# An antibody against the UPF0251 protein PYRAB12660

The surface covered by this antibody Fv, on the UPF0251 protein PYRAB12660 of *Pyrococcus abyssi*, consisted of strands bordered by proline-rich loops. All structures and binding effects described here were inferred by computation, and none was measured.

Target sequence: MPFGWGRGRGRRRKRRMIGFLPQVRHFYPAIPPVSIRQPPIIMTYEEFEALRLVDYEGLTQEEAGKRMGVSRGTLWRALTSARKKVAQMLVEGRELIILPQGNEVVSDEE

Starting antibody: VH: QVQLVQSGAEVKKPGSSVKVSCKASGYTFTLYLIHWVRQAPGQGLEWIGVILPEYDITAYNQKFKGRATITADKSTSTAYMELSSLRSEDTAVYYCARSGLGFGEYYRGLDVWGQGTLVTVSS VL: QIQLTQSPSSLSASVGDRVTITCSASSSVKDLYWYQQKPGKAPKAWIYKASNLHSGVPSRFSGSGSGTDYTLTISSLQPEDFATYYCQQEDILRATFGGGTKVEIK

Numbering runs sequentially along each chain. Changes were always to the antibody; other residues without a chain label are the target's.

## Heavy-chain CDR-H3 and the proline-rich loop

Trial 1 made heavy-chain Y55E+F103G+Y106R in the starting antibody, the first baseline. The old residues touched, respectively, I42 and Q101; H26, Y28 and E95; and P39. The modelled interface deteriorated. The arginine formed a salt bridge with E95, but the pose shifted, and losing the phenylalanine's aromatic packing may have outweighed that gain.

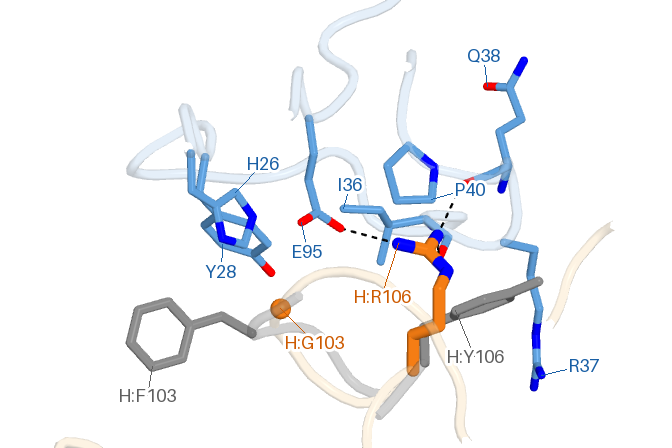
Heavy-chain Y106R+F103G near H26, Y28 and E95, with old side chains gray, new ones orange and target residues blue. These views use one predicted model apiece and draw its polar contacts as dashes; the description keeps to bonds found in a majority of the models.

Trial 2 combined heavy-chain Y55E+G104S+E105Y+Y106F. The tyrosines had touched I42, Q101 and P39, the glycine E95, and the glutamate nothing steadily. The set was computed to be unfavorable. Heavy-chain Y105 reached I36 and R37, perhaps too little to repay the contacts lost at P39 and Q101.

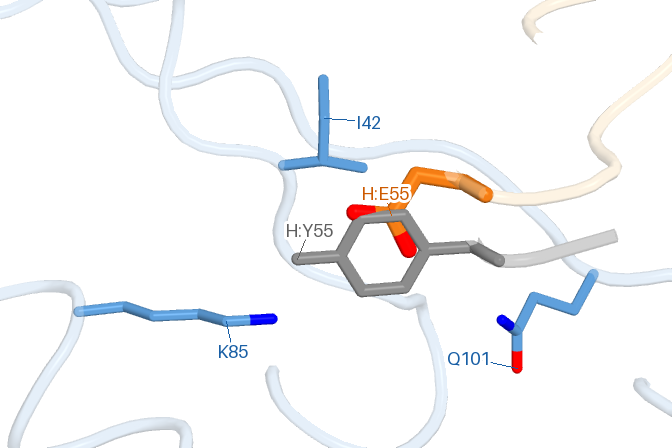
Heavy-chain Y55E beside I42 and Q101.

In trial 3, heavy-chain Y55E+Y106R replaced the same tyrosines, while light-chain I92L altered a residue grazing H26, I97 and L99. The modelled interface deteriorated sharply. No reliable pose emerged to explain why.

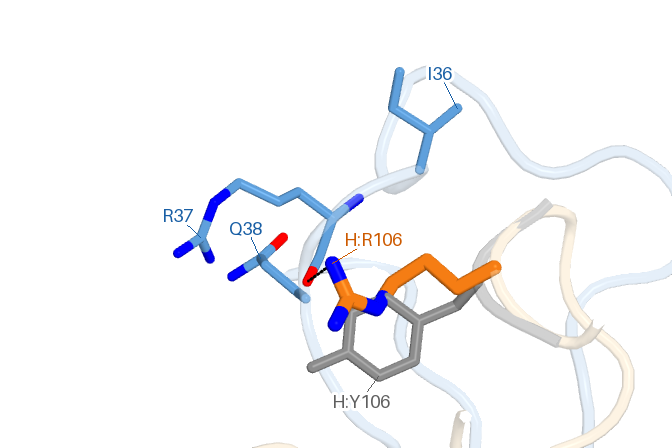
Heavy-chain Y106R with I36, R37 and Q38.

Trial 4 joined heavy-chain F103G+Y106R to light-chain E90H+I92L. It replaced the rings on H26, Y28 and P39, a glutamate without steady contact, and the grazing isoleucine. The modelled interface improved, and this became the baseline.

Heavy-chain R106 paired with E95, hydrogen-bonded to the Q38 backbone and lay along P39 and P40, a setting suited to arginine's long stem and charged tip. Heavy-chain G103 kept the backbone bond to E95, which needs no side chain. Light-chain L92 settled against R25, H26 and I97, and light-chain D91 gained a salt bridge to R25. Since the arginine had also appeared in unfavorable sets, the benefit probably depended on the combination.

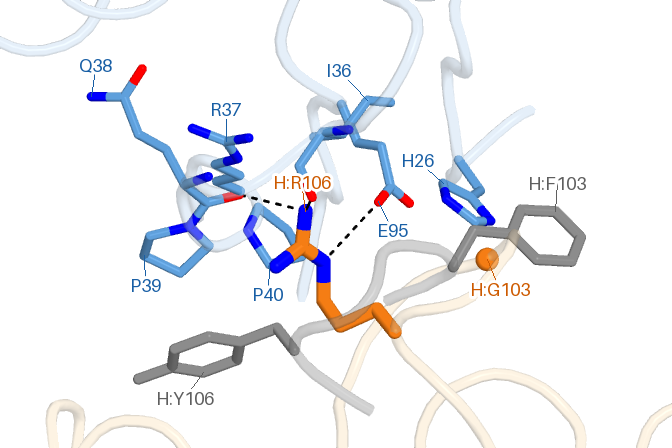
Heavy-chain Y106R+F103G among H26, Q38, P39, P40 and E95.

Trial 5 introduced heavy-chain Y55F+R106V and light-chain D91A, altering a contact with I42 and the partners of E95 and R25. The result was computed to be unfavorable. The phenylalanine still covered I42, but the valine only brushed R37, and the loss of both salt bridges was the likely cost.

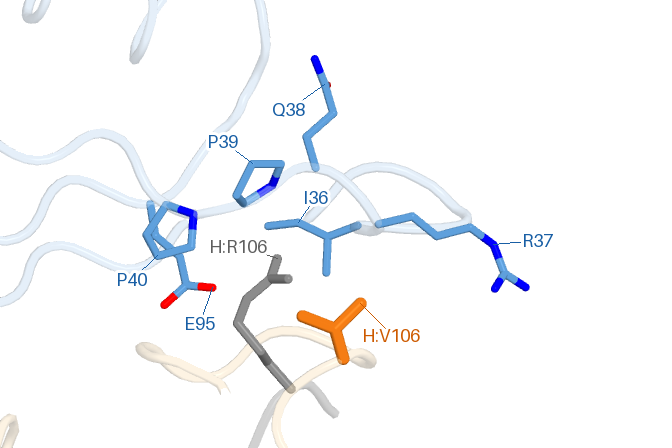
Heavy-chain R106V near R37, P40 and E95.

Heavy-chain T30G+L31P+Y55E+R106Y followed in trial 6. The threonine had no steady partner, the leucine touched P39, the tyrosine I42, and the arginine Q38 to P40 and E95. The modelled interface deteriorated. The new tyrosine lay along R37 to P39 but could not pair charges with E95, suggesting that loop packing alone was a poor substitute.

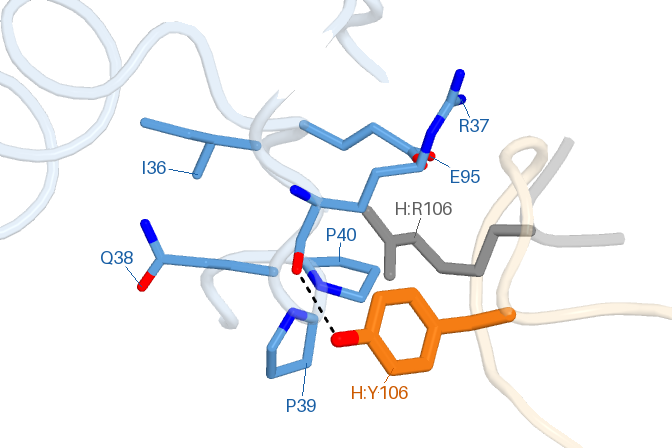
Heavy-chain R106Y beside R37, Q38, P39 and E95.

## The strands and their rim

Trial 7 made heavy-chain T30G+Y55E and light-chain A50T. Of the old residues, only the tyrosine had a steady contact, with I42. The set was computed to be favorable and was carried forward. The glutamate still rested on I42, and light-chain L92 extended to L99, but these small differences did not clearly explain the gain.

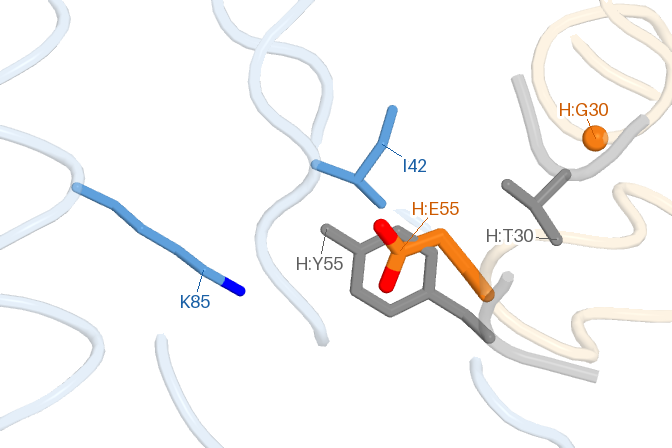
Heavy-chain Y55E+T30G with I42 and K85.

Trial 8, heavy-chain E55Y+I57T+L101Y+G103L, changed residues touching I42, L99, Q101, I97 and E95. The modelled interface deteriorated slightly. Heavy-chain L103 gained H26 and Y28, but heavy-chain Y101 lay on P39, P40 and I42 instead of I97, and heavy-chain R106 released Q38 and P40. Gains and losses may have nearly cancelled.

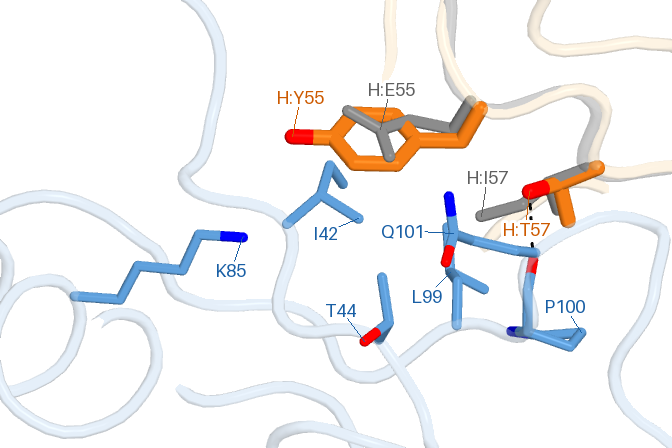
Heavy-chain E55Y+I57T near I42, L99, P100 and Q101.

In trial 9, heavy-chain L31I+G104Y replaced a leucine on P39 and a glycine that scarcely reached Y28. The modelled interface improved slightly, giving a new baseline. The isoleucine kept P39, while the tyrosine fitted among Y28, P32, I36 and E95 and hydrogen-bonded to the P29 backbone. A ring with a polar tip plausibly suited this hollow, although neither change was tested alone.

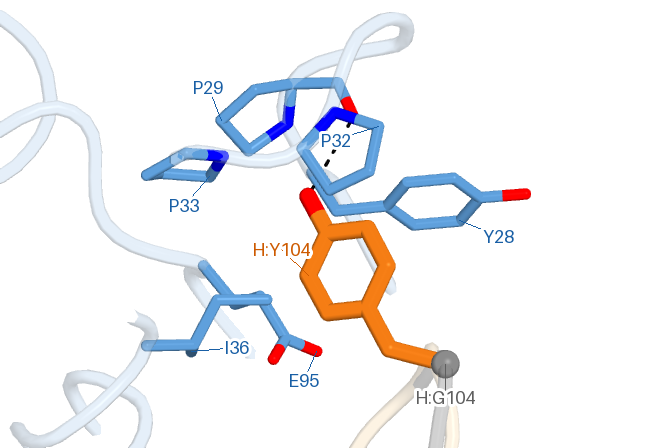
Heavy-chain G104Y among Y28, P29, P32, I36 and E95.

Trial 10 applied heavy-chain I31K+I57M+L101V+Y104H to the residues on P39, L99, Q101, I97 and that hollow. It was computed to be strongly unfavorable. The antibody could not be placed with confidence, so poorer filling by the smaller valine and histidine remained a conjecture.

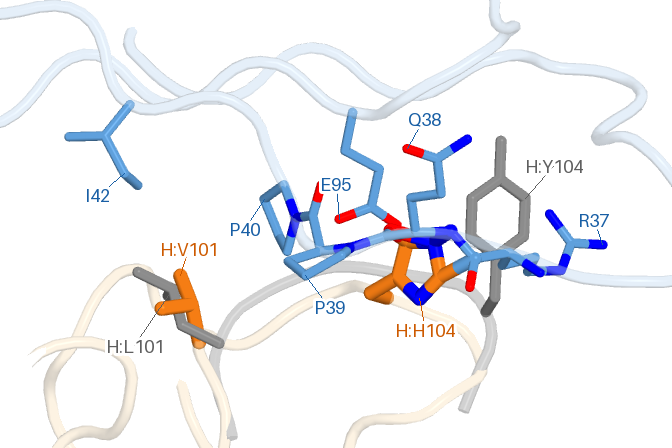
Heavy-chain Y104H+L101V with P39, P40, I42 and E95.

Trial 11 paired heavy-chain I31D, at the P39 contact, with light-chain R94Y, at a position lacking a steady partner. A slight deterioration of the modelled interface followed. The aspartate still touched P39 and the new tyrosine found no partner; a carboxylate may have been a poorer neighbor for the nonpolar proline ring.

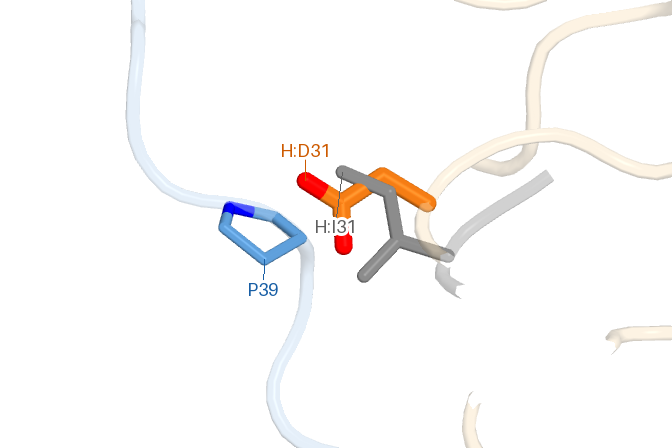
Heavy-chain I31D beside P39.

In trial 12, heavy-chain I57W and light-chain D91Q replaced the isoleucine on L99 and Q101 and the aspartate paired with R25. The modelled interface deteriorated markedly. The tryptophan reached I42, L99 and P100, but the salt bridge vanished, and the shifted pose took heavy-chain L101 off I97. Added bulk, lost charge or both could have been responsible.

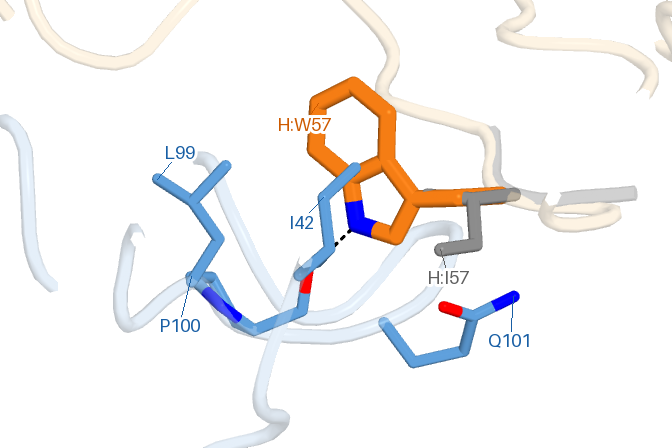
Heavy-chain I57W with I42, L99, P100 and Q101.

Trial 13 made heavy-chain E55Y+L101E+Y104K, at the contacts with I42, I97 and the hollow by Y28. The set was computed to be highly unfavorable and gave no dependable pose. Placing charges where nonpolar surfaces had met was a plausible cause, since burying a charge strips away its water.

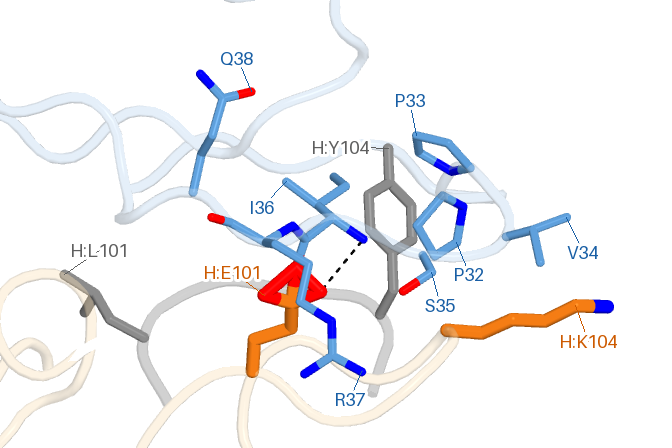
Heavy-chain Y104K+L101E near P32, P33 and I36.

Trial 14 tested heavy-chain I57Y+G102Y+Y104N. The isoleucine had touched L99 and Q101, the glycine had skimmed H26, P40, E95 and I97, and the tyrosine had filled the hollow. The modelled interface deteriorated greatly. In a shifted pose, heavy-chain Y102 lay along I36 to Q38, while the asparagine hardly met the target. Crowding at the former glycine and an emptied hollow may both have contributed.

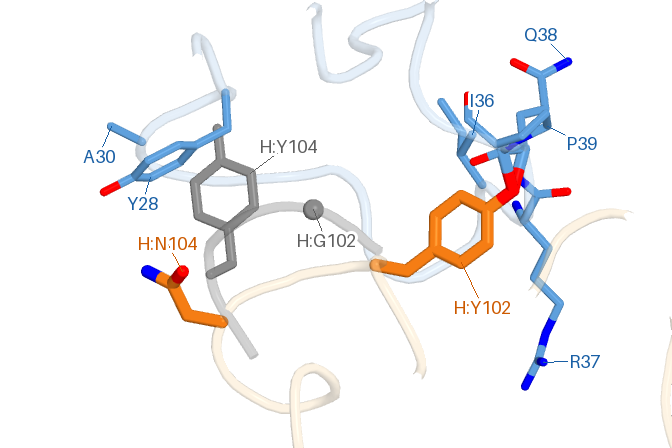
Heavy-chain G102Y+Y104N with Y28, I36, R37 and Q38.

## The surfaces around target R25 and E95

Trial 15 combined heavy-chain E55Y, on I42, with light-chain L92Y, where leucine touched R25, H26, I97 and L99. The modelled interface was essentially unchanged in quality. Light-chain Y92 kept H26 and I97 and added a hydrogen bond to H26, possibly offsetting the loss of the neighboring salt bridge to R25.

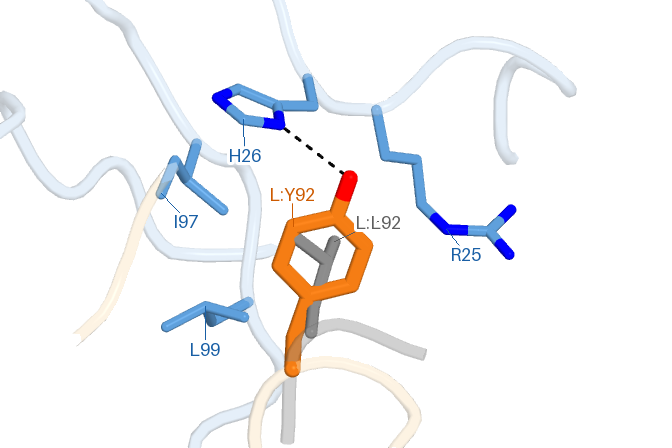
Light-chain L92Y among R25, H26, I97 and L99.

Trial 16 restored starting residues through heavy-chain G103F+R106Y and light-chain L92I. The outgoing residues held E95, Q38 to P40, and the patch around H26 and I97. This was computed to be very unfavorable. The rings met Y28 and Q38 to P40, but the isoleucine kept only L99, and both salt bridges disappeared, which probably mattered more.

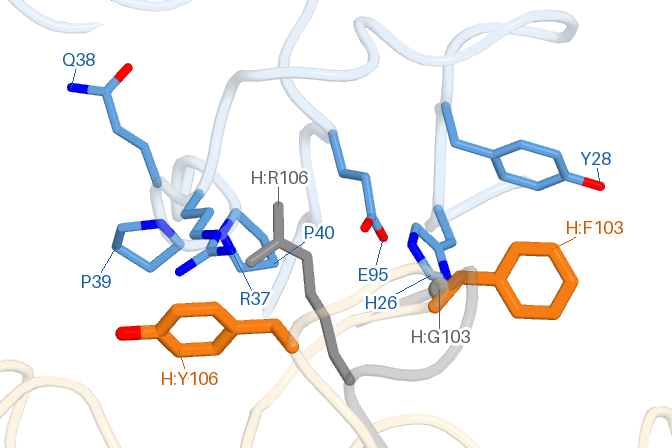
Heavy-chain R106Y+G103F with Y28, P39, P40 and E95.

Trial 17 brought together heavy-chain D56Q+G102R and light-chain D91V, replacing an aspartate without steady contact, the glycine skimming the surface by I97, and the partner of R25. The modelled interface deteriorated severely, leaving no trustworthy pose. The arginine may have lacked room, and valine offered R25 no countercharge.

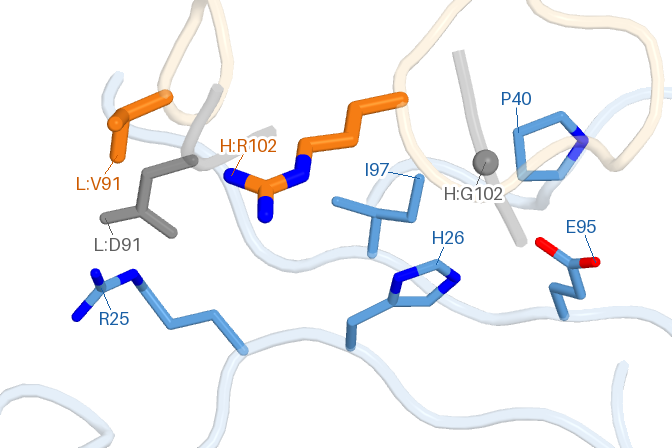
Heavy-chain G102R and light-chain D91V near R25, H26, E95 and I97.

In trial 18, heavy-chain I57M+R106F changed the isoleucine on L99 and Q101 and the arginine linking Q38 to P40 with E95. The pair was computed to be strongly unfavorable. Both new side chains packed broadly, methionine on the strands and phenylalanine along R37 to P40. The salt bridges to E95 and R25 were lost, however, and packing apparently could not replace them.

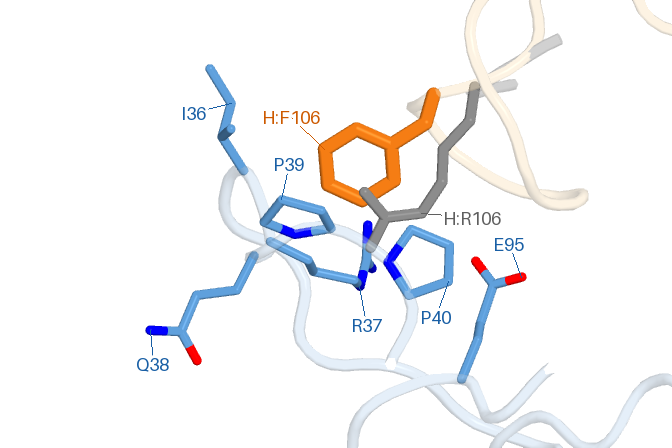
Heavy-chain R106F beside R37, P39, P40 and E95.

Trial 19 made heavy-chain D56W+L101M+R106L, replacing the unengaged aspartate, the leucine on I97 and the same arginine. The modelled interface deteriorated steeply. The pose shifted, with the tryptophan on the target's N-terminal P2 to W5 and the methionine on I97 and L99. The new leucine only grazed the target, and the loss of both salt bridges was again a likely cause.

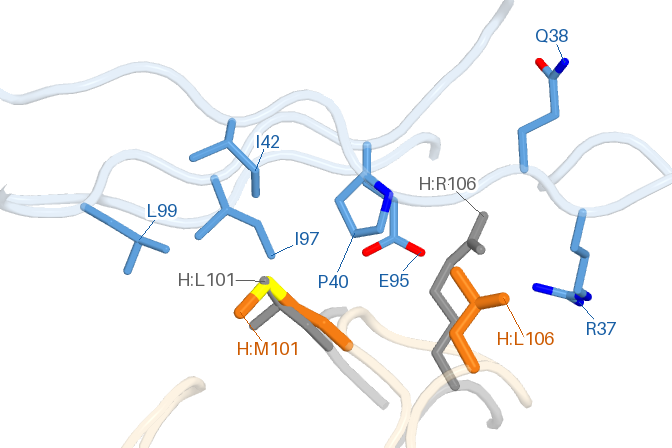
Heavy-chain R106L+L101M with P40, E95, I97 and L99.

## The whole interface

The best design was that of trial 9, carrying heavy-chain T30G+L31I+Y55E+F103G+G104Y+Y106R and light-chain A50T+E90H+I92L. It was computed to be far more favorable than the start, with moderate confidence in its predicted interface.

Final antibody: VH: QVQLVQSGAEVKKPGSSVKVSCKASGYTFGIYLIHWVRQAPGQGLEWIGVILPEEDITAYNQKFKGRATITADKSTSTAYMELSSLRSEDTAVYYCARSGLGGYERYRGLDVWGQGTLVTVSS VL: QIQLTQSPSSLSASVGDRVTITCSASSSVKDLYWYQQKPGKAPKAWIYKTSNLHSGVPSRFSGSGSGTDYTLTISSLQPEDFATYYCQQHDLLRATFGGGTKVEIK

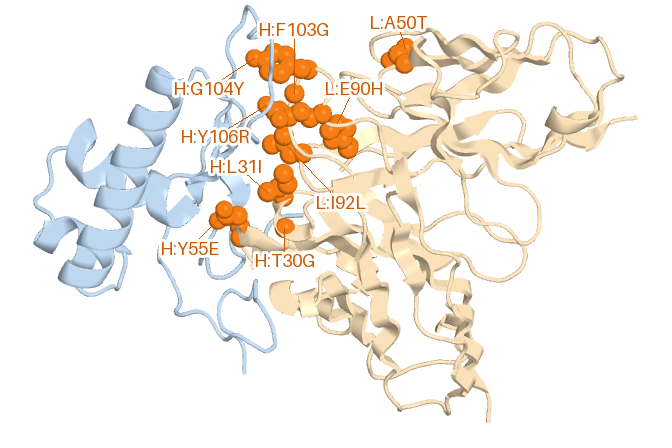
The final complex, with the target pale blue, the antibody pale orange and changed side chains as orange spheres.

The predictions favored a nonpolar center flanked by charge pairs. Heavy-chain L52, I57 and L101 and light-chain L92 and L93 covered I42, I97 and L99 with medium-sized aliphatic side chains. Heavy-chain R106 paired with E95, and light-chain D91 with R25. The arginine fared best alongside heavy-chain G103 and light-chain leucine or tyrosine at position 92. On the heavy chain, tyrosine at 104 suited the hollow by Y28, an aliphatic residue at 31 suited P39, and position 55 accepted glutamate or tyrosine.

The predictions disfavored replacing the established arginine with an uncharged residue or removing the charge of light-chain D91. On the heavy chain, they also disfavored large rings at 57, bulk at 102, and acidic 101 with basic 104. Because every trial combined changes, these preferences were inferred from groups rather than isolated substitutions.